# Side-chain changes in a minibinder against a Bet v I/Major latex protein domain

The target is a Bet v I/Major latex protein domain-containing protein from Pentapetalae.

Target sequence: MASKLEVDVEVKCNAEKYWESIRDSNTIFPKAFPDQYKCIKVLEGDGKSVGSVRHITYGEGSPLVKESEERVDIVDEADKKVSYSVIGGDLLKYYKNFKATLVITPKGDGSLVKWTCDFEKASAEIPDPNVIKEFAVKNFIELDDYIHKTMQA

Starting binder sequence: SEQEEEDEELFEFIREEFEELQEEHREEYNSYVELFKKDGKYYIRVRRYSDGKVLYETVAESISELEFFIYLRGYGASEELLERVKRRQ

A model of the two together, with the target as the first chain:
């Protein structure tokens, strides 16, 4: 019953700069992508460290449920790795133990972003969460564009 | 086939009902949903009401997957739509 989806996304930003933006995503995403992320509130911790909990309110340009609650499980600064578990919201009606992991590695002058999700379907009729994967890919590509536009001075 | 005819009837029901239900909400949310079929696939397109900009688009490979996307989204109109779909079936 346990399942996994995985995708690799090549981005133009170097790994250090891209990682900085991922680390600051609670602030960056609602500002950069208000149609997709209406609000991100830190409920527990600092929002970046292991054990932090955040509440996300999605916008109308997002395919996801209206809101979710996520806990930070892993932060590895050296390997540029972060993982989150979904601990609240309507997604849990469909996928149990949903955990996403993001790893950023250098590739040429840019970076490779590997996104993985682990999940258990609540029933056999539920499709794989390809819509969540597609949303993640879109976020990574749009973040890359955002960094290029805003870091130019 | 008989399954394709049933799927087409259900899709048209969903499309028509969603079009009706979202009339009350599109100004409040500044968005609306277009549902259409193309090349055997069901498209869900979300537009901004004020300027028509496409905010998001996704593809369902089957009517069952389309129903899942509607349920997953939980739009202001989606709960009523899903109840209407359930009662039809």
């Amino acid at each position: 019953m346990a399942s996994k989806l995985e995708v690799d996304v090549e981005v133009k930003c170097n790994a250090e700069k891209y990682w900085e933006s991922i680390r600051d995503s609670n602030t960056i995403f609602p500002k950069a992508f208000p149609d997709q992320y209406k609000c991100i509130k830190v409920l527990e911790g600092d929002g970046k460290s292991v054990g932090s909990v955040r509440h996300i309110t999605y916008g109308e340009g997002s395919p996801l449920v209206k809101e979710s609650e996520e806990r930070v499980d892993i932060v590895d600064e050296a390997d540029k790795k972060v993982s989150y578990s979904v601990i609240g919201g309507d997604l849990l009606k469909y996928y149990k133990n949903f955990k996403a992991t993001l790893v950023i590695t250098p590739k040429g002058d840019g970076s490779l972003v590997k996104w993985t999700c682990d999940f258990e379907k609540a029933s056999a009729e539920i499709p794989d969460p390809n819509v969540i994967k597609e949303f993640a890919v879109k976020n990574f590509i749009e973040l890359d564009d955002y960094i290029h536009k805003t870091m130019q001075a | 086939s008989e399954q394709e005819e049933e799927d087409e009837e259900l899709f048209e029901f969903i499309r028509e009902e969603f079009e009706e239900l979202q009339e009350e909400h599109r100004e409040e949310y500044n968005s609306y949903v277009e549902l259409f079929k193309k090349d055997g696939k069901y498209y869900i397109r979300v537009r901004r009401y004020s300027d028509g900009k496409v905010l998001y688009e996704t593809v369902a490979e089957s009517i069952s997957e389309l129903e899942f996307f509607i349920y997953l989204r939980g739009y202001g109109a989606s709960e009523e739509l899903l109840e209407r779909v359930k009662r039809r079936q």

All structures and effects on binding described here are computed rather than measured.

Trial 1. The starting binder, the current lead by default, receives L55→R, F68→I and L72→A. L55, on strand 3, rests against target D35 and G61. On helix 2, F68 contacts target Y94, Y95, I126 and P127, and L72 contacts target V65 and Y94. The prediction is a looser binder, so the start is kept. The variant cannot be placed reliably on the target. Shrinking two hydrophobic side chains may cost packing, but the new charge could also contribute.

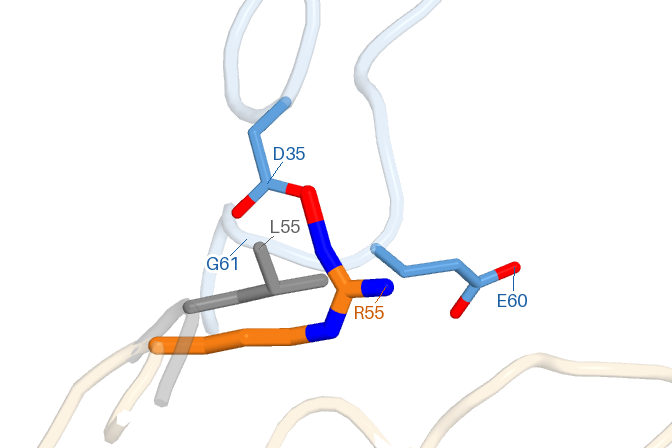
L55→R beside target D35, E60 and G61, with the old side chain gray, the new one orange and target residues blue. Each close-up shows one of several predicted models, with close polar atoms joined by dashes; a bond that most other predictions lack is treated as absent in the text.

Trial 2. L55→T and Y56→M alter neighbors on strand 3, where L55 touches target D35 and G61, and Y56 lies against target G61 and P63. The predicted affinity trails that of the current lead, and both mutations are dropped. No dependable model of the complex emerges to explain why.

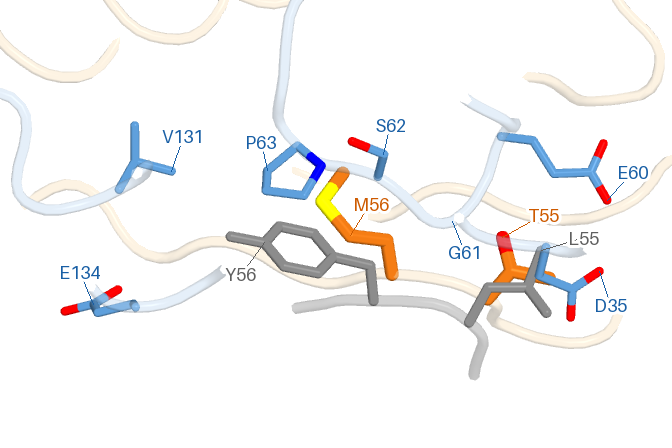
Y56→M and L55→T near target D35, E60, G61 and P63.

Trial 3. The mutation evaluated is I70→L, at a helix 2 position without steady target contact, and the result is a tighter predicted binder that becomes the current lead. Leucine makes no steady contact either, so the interface does not explain the gain. Leucine generally suits helices better than β-branched isoleucine and might steady this one.

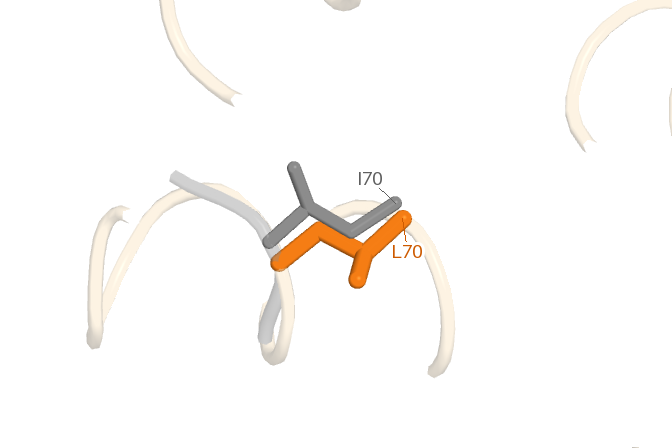
I70→L, with no target residue close enough to draw.

Trial 4. Y56→W, F68→V and R73→E come together. Y56 touches target G61 and P63, and F68 meets target Y94, Y95, I126 and P127. R73, on helix 2, hydrogen-bonds to the backbone of target G59 and S62 and lies along target P63 to K66. In the modelled complex, the variant is predicted to bind less favorably than the current lead and is set aside. Binder W56 reaches target Q36, P63, F135 and K138, and binder N30 and L55 gain hydrogen bonds while S31 loses one. However, V68 touches only target P127 and P129, and E73 makes just a backbone hydrogen bond with target L64. The losses on helix 2 plausibly outweigh the gains.

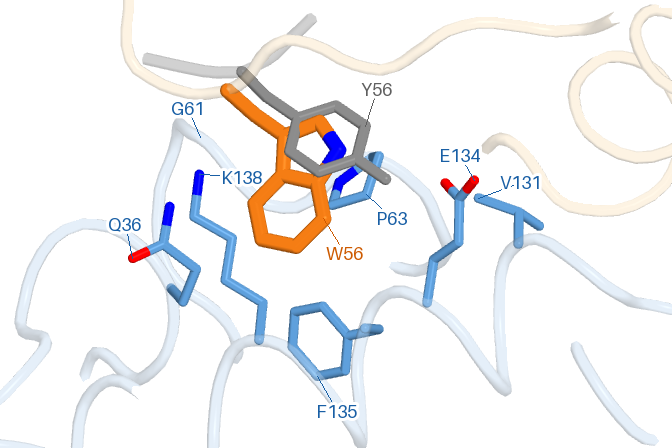
Y56→W among target Q36, P63, F135 and K138.

Trial 5. N30→P changes a loop residue that grazes target E60, and Y56→N replaces the ring lying against target G61 and P63. The computed outcome is likely tighter binding, and both mutations join the current lead. Binder P30 settles against target E60, while N56 stays on target G61 and hydrogen-bonds to target K138. A small amide may suit this spot beside a lysine, though neither mutation can be credited alone.

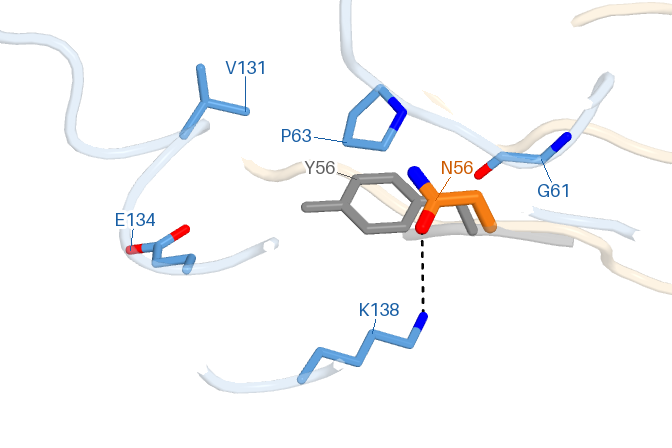
Y56→N with target G61, P63 and K138.

Trial 6. R48→H on strand 2 and K53→G in a loop replace two residues that each form a salt bridge with target D35. The affinity predicted for this variant falls far below that of the current lead, which stands. Its bound arrangement is uncertain, but glycine and a mostly neutral histidine would presumably leave the aspartate without its positive partners.

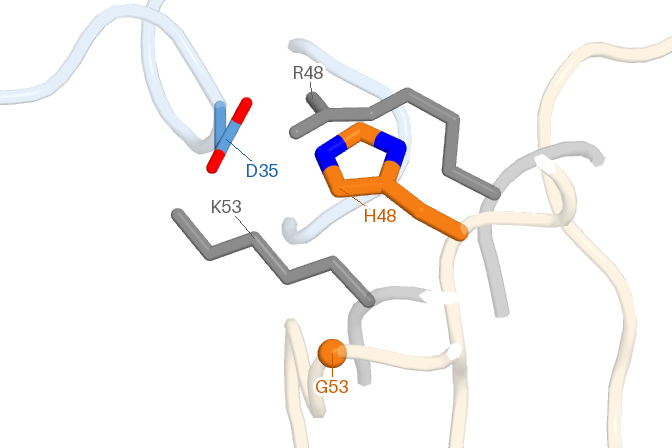
R48→H and K53→G beside target D35.

Trial 7. Under evaluation is L55→I, where leucine touches target D35 and E60, and the binder is predicted to be about as tight as the current lead. Leucine is retained. Isoleucine keeps both contacts and adds target G61 and a backbone hydrogen bond to target Q36, while binder K53 loses its salt bridge to target D35. These changes may offset each other, or each may matter little.

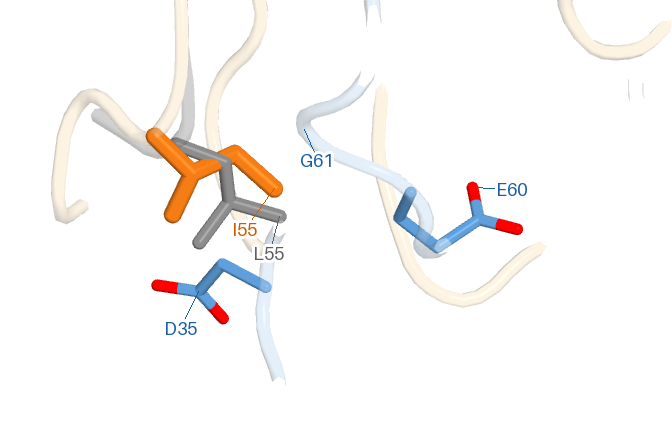
L55→I against target D35, E60 and G61.

Trial 8. L72→F and R73→E change adjacent helix 2 residues. L72 contacts target V65 and Y94, while R73 hydrogen-bonds to the backbone of target G59 and S62 and leans on target P63 and L64. In simulations, the variant is predicted to bind far less favorably than the current lead and is discarded. No clear binding geometry results. Although glutamate might seem a match for nearby target K66, its side chain cannot donate hydrogen bonds to backbone carbonyls. That is a possible cause, but this trial cannot separate the two mutations.

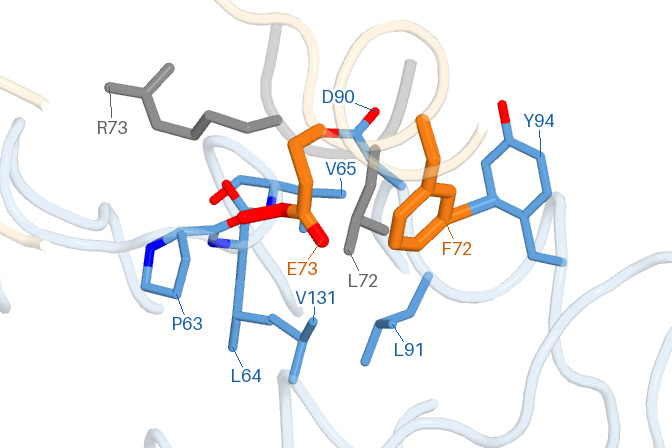
R73→E and L72→F near target P63, L64, V65 and Y94.

Trial 9. R48→P alone replaces the strand 2 arginine that pairs with target D35. The prediction is a much looser binder than the current lead, so arginine stays. The complex cannot be modelled with confidence. Proline removes both the charge and a backbone NH, so the cost could come from the missing salt bridge, a disturbed sheet, or both.

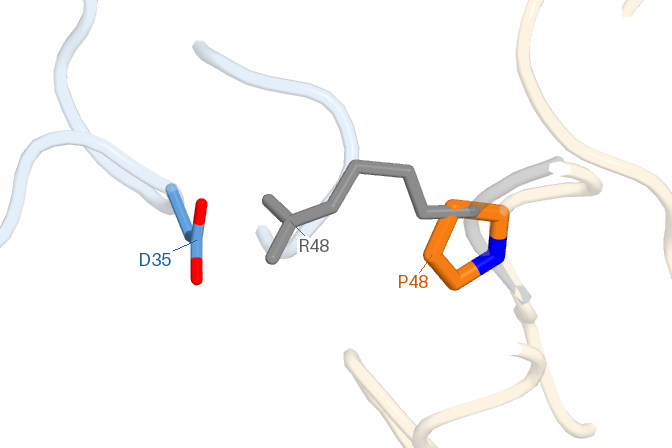
R48→P beside target D35.

Trial 10. N56→L replaces the amide that touches target G61 and hydrogen-bonds to target K138. The computed affinity trails that of the current lead by a wide margin, and asparagine is kept. Leucine contacts target G61 and P63 but cannot bond to the lysine, and binder R73 loses contact with target L64. New contacts from binder T58, E65 and F69 do not compensate. Since leucine is only a little larger, polarity probably matters here.

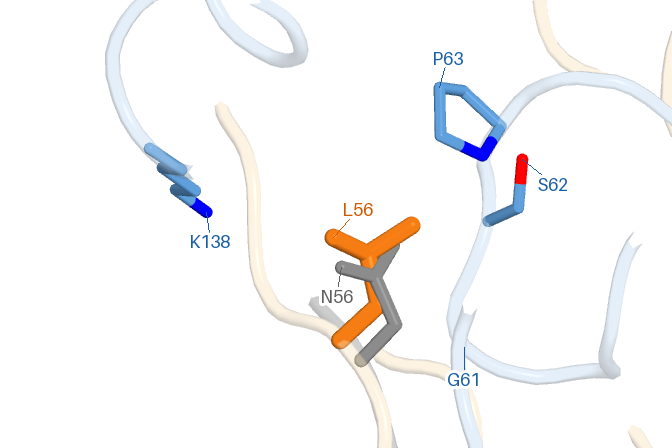
N56→L with target G61, S62, P63 and K138.

Trial 11. R73→Y exchanges the arginine that bonds to the backbone of target G59 and S62 and rests on target P63 and L64. The resulting binder is expected to be far looser than the current lead and is not kept. Its position on the target is unresolved. Tyrosine probably cannot reproduce the way a flexible arginine offers several hydrogen-bond donors to this loop.

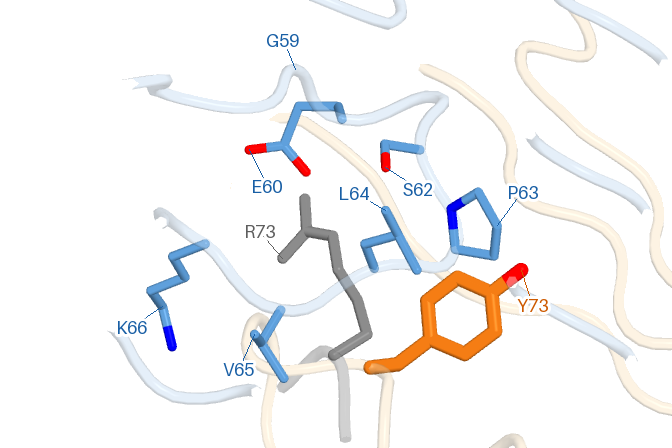
R73→Y along the target loop from G59 to K66.

Trial 12. Y71→K changes a helix 2 residue that only brushes target Y94. The variant is predicted to bind more favorably and becomes the current lead. Lysine lies more fully against target Y94, perhaps because its flexible hydrocarbon stem fits along the ring more easily than a rigid tyrosine does.

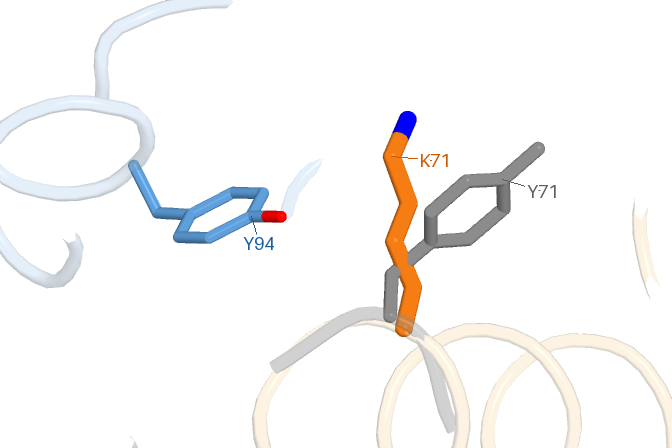
Y71→K next to target Y94.

Trial 13. V46→I alters a strand 2 residue in marginal contact with target E60, and N56→T alters the partner of target G61 and K138. The predicted outcome is much looser binding, leaving the current lead unchanged. Binder I46 remains marginal. T56 still touches target G61 but makes no bond to target K138, and binder L55 loses its backbone bond to target Q36. Together with N56→L, this suggests that position 56 needs asparagine's reach as well as its polarity, though V46→I may share the cost.

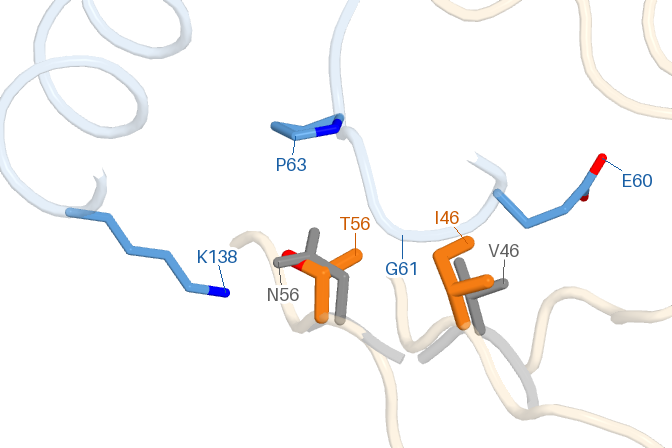
N56→T and V46→I near target E60, G61, P63 and K138.

Trial 14. E67→L changes a helix 2 residue with no persistent target contact. The predicted affinity roughly equals that of the current lead, and glutamate stays. Leucine does not engage the target either, which probably explains why so large a chemical change matters so little.

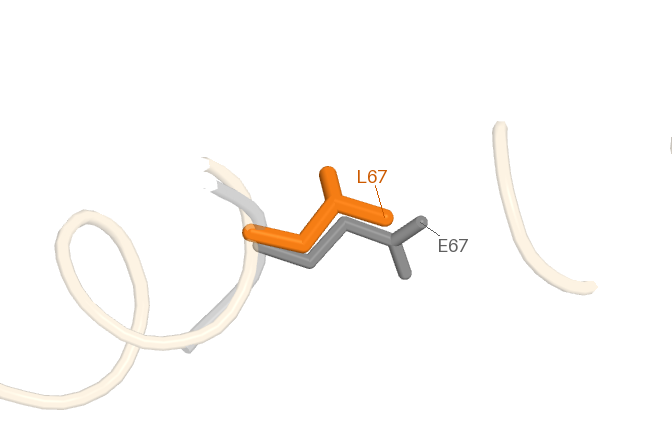
E67→L, with no target residue within drawing distance.

Trial 15. L55→Y is evaluated with the loop mutations G74→Y and Y75→V. L55 contacts target D35 and E60 and has a backbone hydrogen bond to target Q36; G74 skims target K66, and Y75 skims target S62 and P63. The resulting binder is modelled as far looser than the current lead and is rejected. Binder Y55 touches target D35, E60 and G61 without the Q36 bond, and neither new loop residue holds a contact. Binder E65 gains target P127, but R48 loses its salt bridge and R73 loses its hold on target G59 and P63. The added rings may unsettle these two arginines.

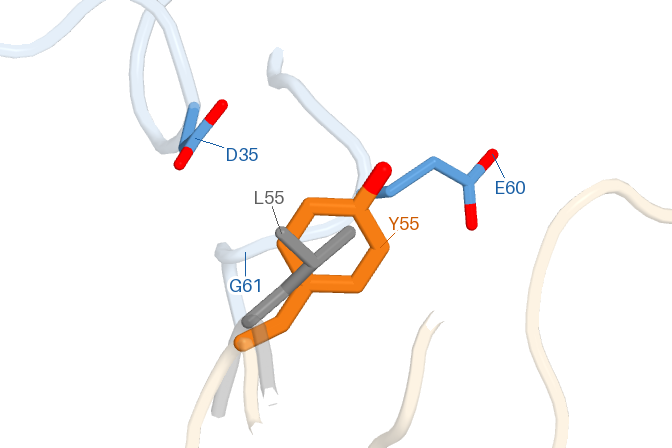
L55→Y against target D35, E60 and G61.

Trial 16. P30→R, F69→L and L72→F are combined. P30 rests on target E60, while on helix 2 F69 touches target V131 and L72 touches target V65 and Y94. In simulations, the variant is predicted to bind more favorably, and all three mutations enter the current lead. Binder F72 spreads across target L64, V65, Y94, Y95, V131 and I132, with a backbone hydrogen bond to target V65. L69 keeps target V131, R30 sits near the like charge of target K38, and R73 gives up its bond to target G59 and its packing against target K66. Fuller hydrophobic packing by F72 is the likeliest benefit, though it is not isolated. This also points toward R73→E as the liability in trial 8.

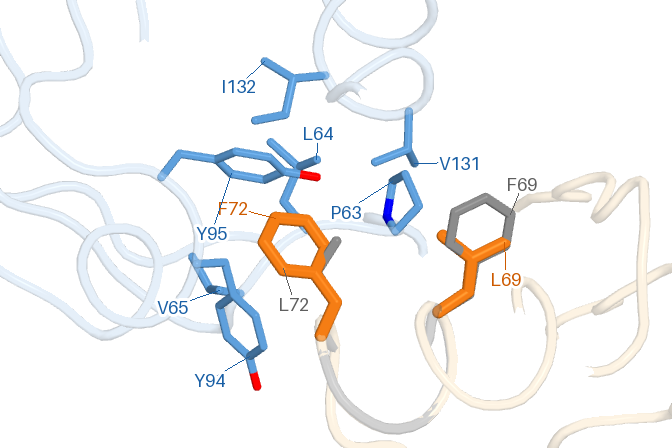
L72→F and F69→L among target L64, V65, Y94, Y95, V131 and I132.

Trial 17. F18→R on helix 1 and E34→S on strand 1 change residues without steady target contacts, while F72→L removes the ring from the target's hydrophobic patch. The expected affinity lies far below that of the current lead, which is retained. Binder L72 reaches only target L64, V65 and Y94, and R18 and S34 make no lasting contact. Binder R15 gains a salt bridge to target E60, but the hydrogen bonds to target Q36 and K138 disappear. Reduced packing is a plausible cause, although F18→R could also disturb the binder's fold.

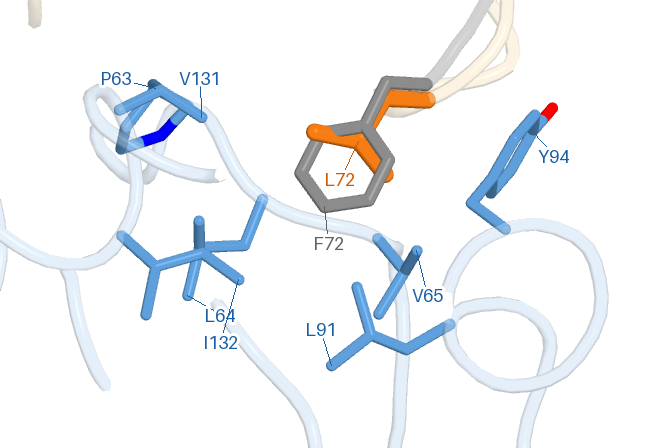
F72→L with target L64, V65, Y94, V131 and I132.

Trial 18. V46→N, F68→I and R73→Y are applied together. V46 grazes target E60, F68 covers target Y94, Y95, I126 and P127, and R73 bonds to the backbone of target E60 and S62. The prediction is a far looser binder, so the current lead stands. The binder shifts on the target: N46 bonds to the backbone of target E60, I68 retains only target P127, and Y73 lies against target L64, P127 and V131 without arginine's hydrogen bonds. Binder S31 and L55 also lose hydrogen bonds. R73→Y is costly alone and probably contributes here.

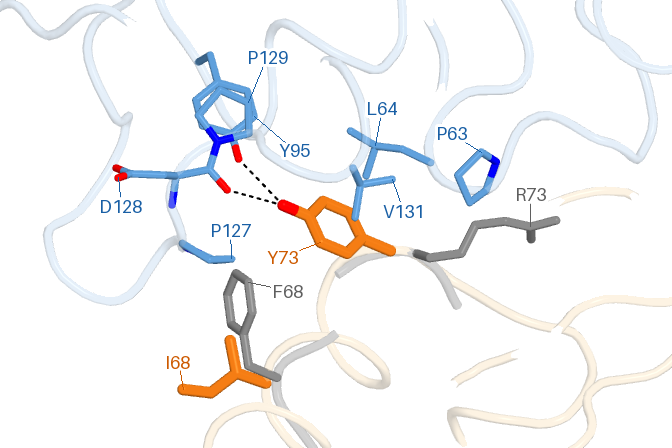
R73→Y and F68→I near target L64, Y95, P127 and V131, with the old binder laid onto the new pose.

The best design overall comes from trial 16 and is predicted to bind far better than the start. It carries N30→R, Y56→N, F69→L, I70→L, Y71→K and L72→F.

Final binder sequence: SEQEEEDEELFEFIREEFEELQEEHREEYRSYVELFKKDGKYYIRVRRYSDGKVLNETVAESISELEFLLKFRGYGASEELLERVKRRQ

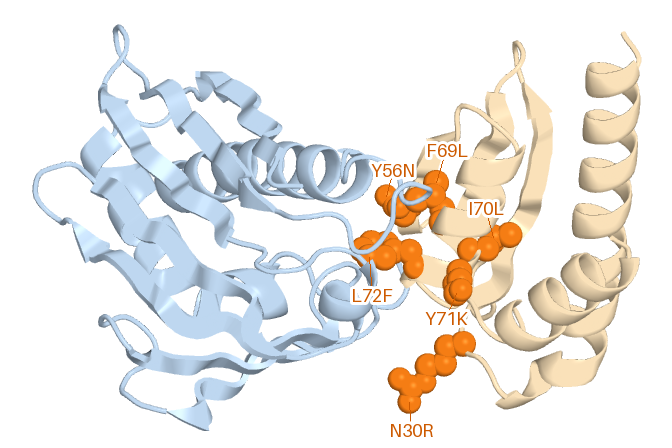
The whole final complex, with the target pale blue, the binder pale orange and side chains that differ from the start as orange spheres.

The predictions favor a binder that covers the target's hydrophobic patch and supplies specific polar partners beside it. On helix 2, they favor phenylalanine at 68, against target Y94, Y95, I126 and P127, and at 72, against target L64, V65, Y94, Y95, V131 and I132. Smaller residues at either position fare worse, although always in company with other mutations. Leucine serves at 69, and leucine at 70 and lysine at 71 each improve predicted binding.

Among polar contacts, the predictions favor arginine at 73 to bond to the backbone around target S62, despite the like charge of target K66, and asparagine at 56 to reach target K138. Arginine at 48 pairs with target D35, supported by binder K53, whose bridge appears more dispensable. Binder S31 hydrogen-bonds to target E60, and either leucine or isoleucine suits position 55. The changes to avoid are tyrosine and probably glutamate at 73, leucine and probably threonine at 56, loss of the arginine at 48, and smaller side chains in place of the rings at 68 and 72.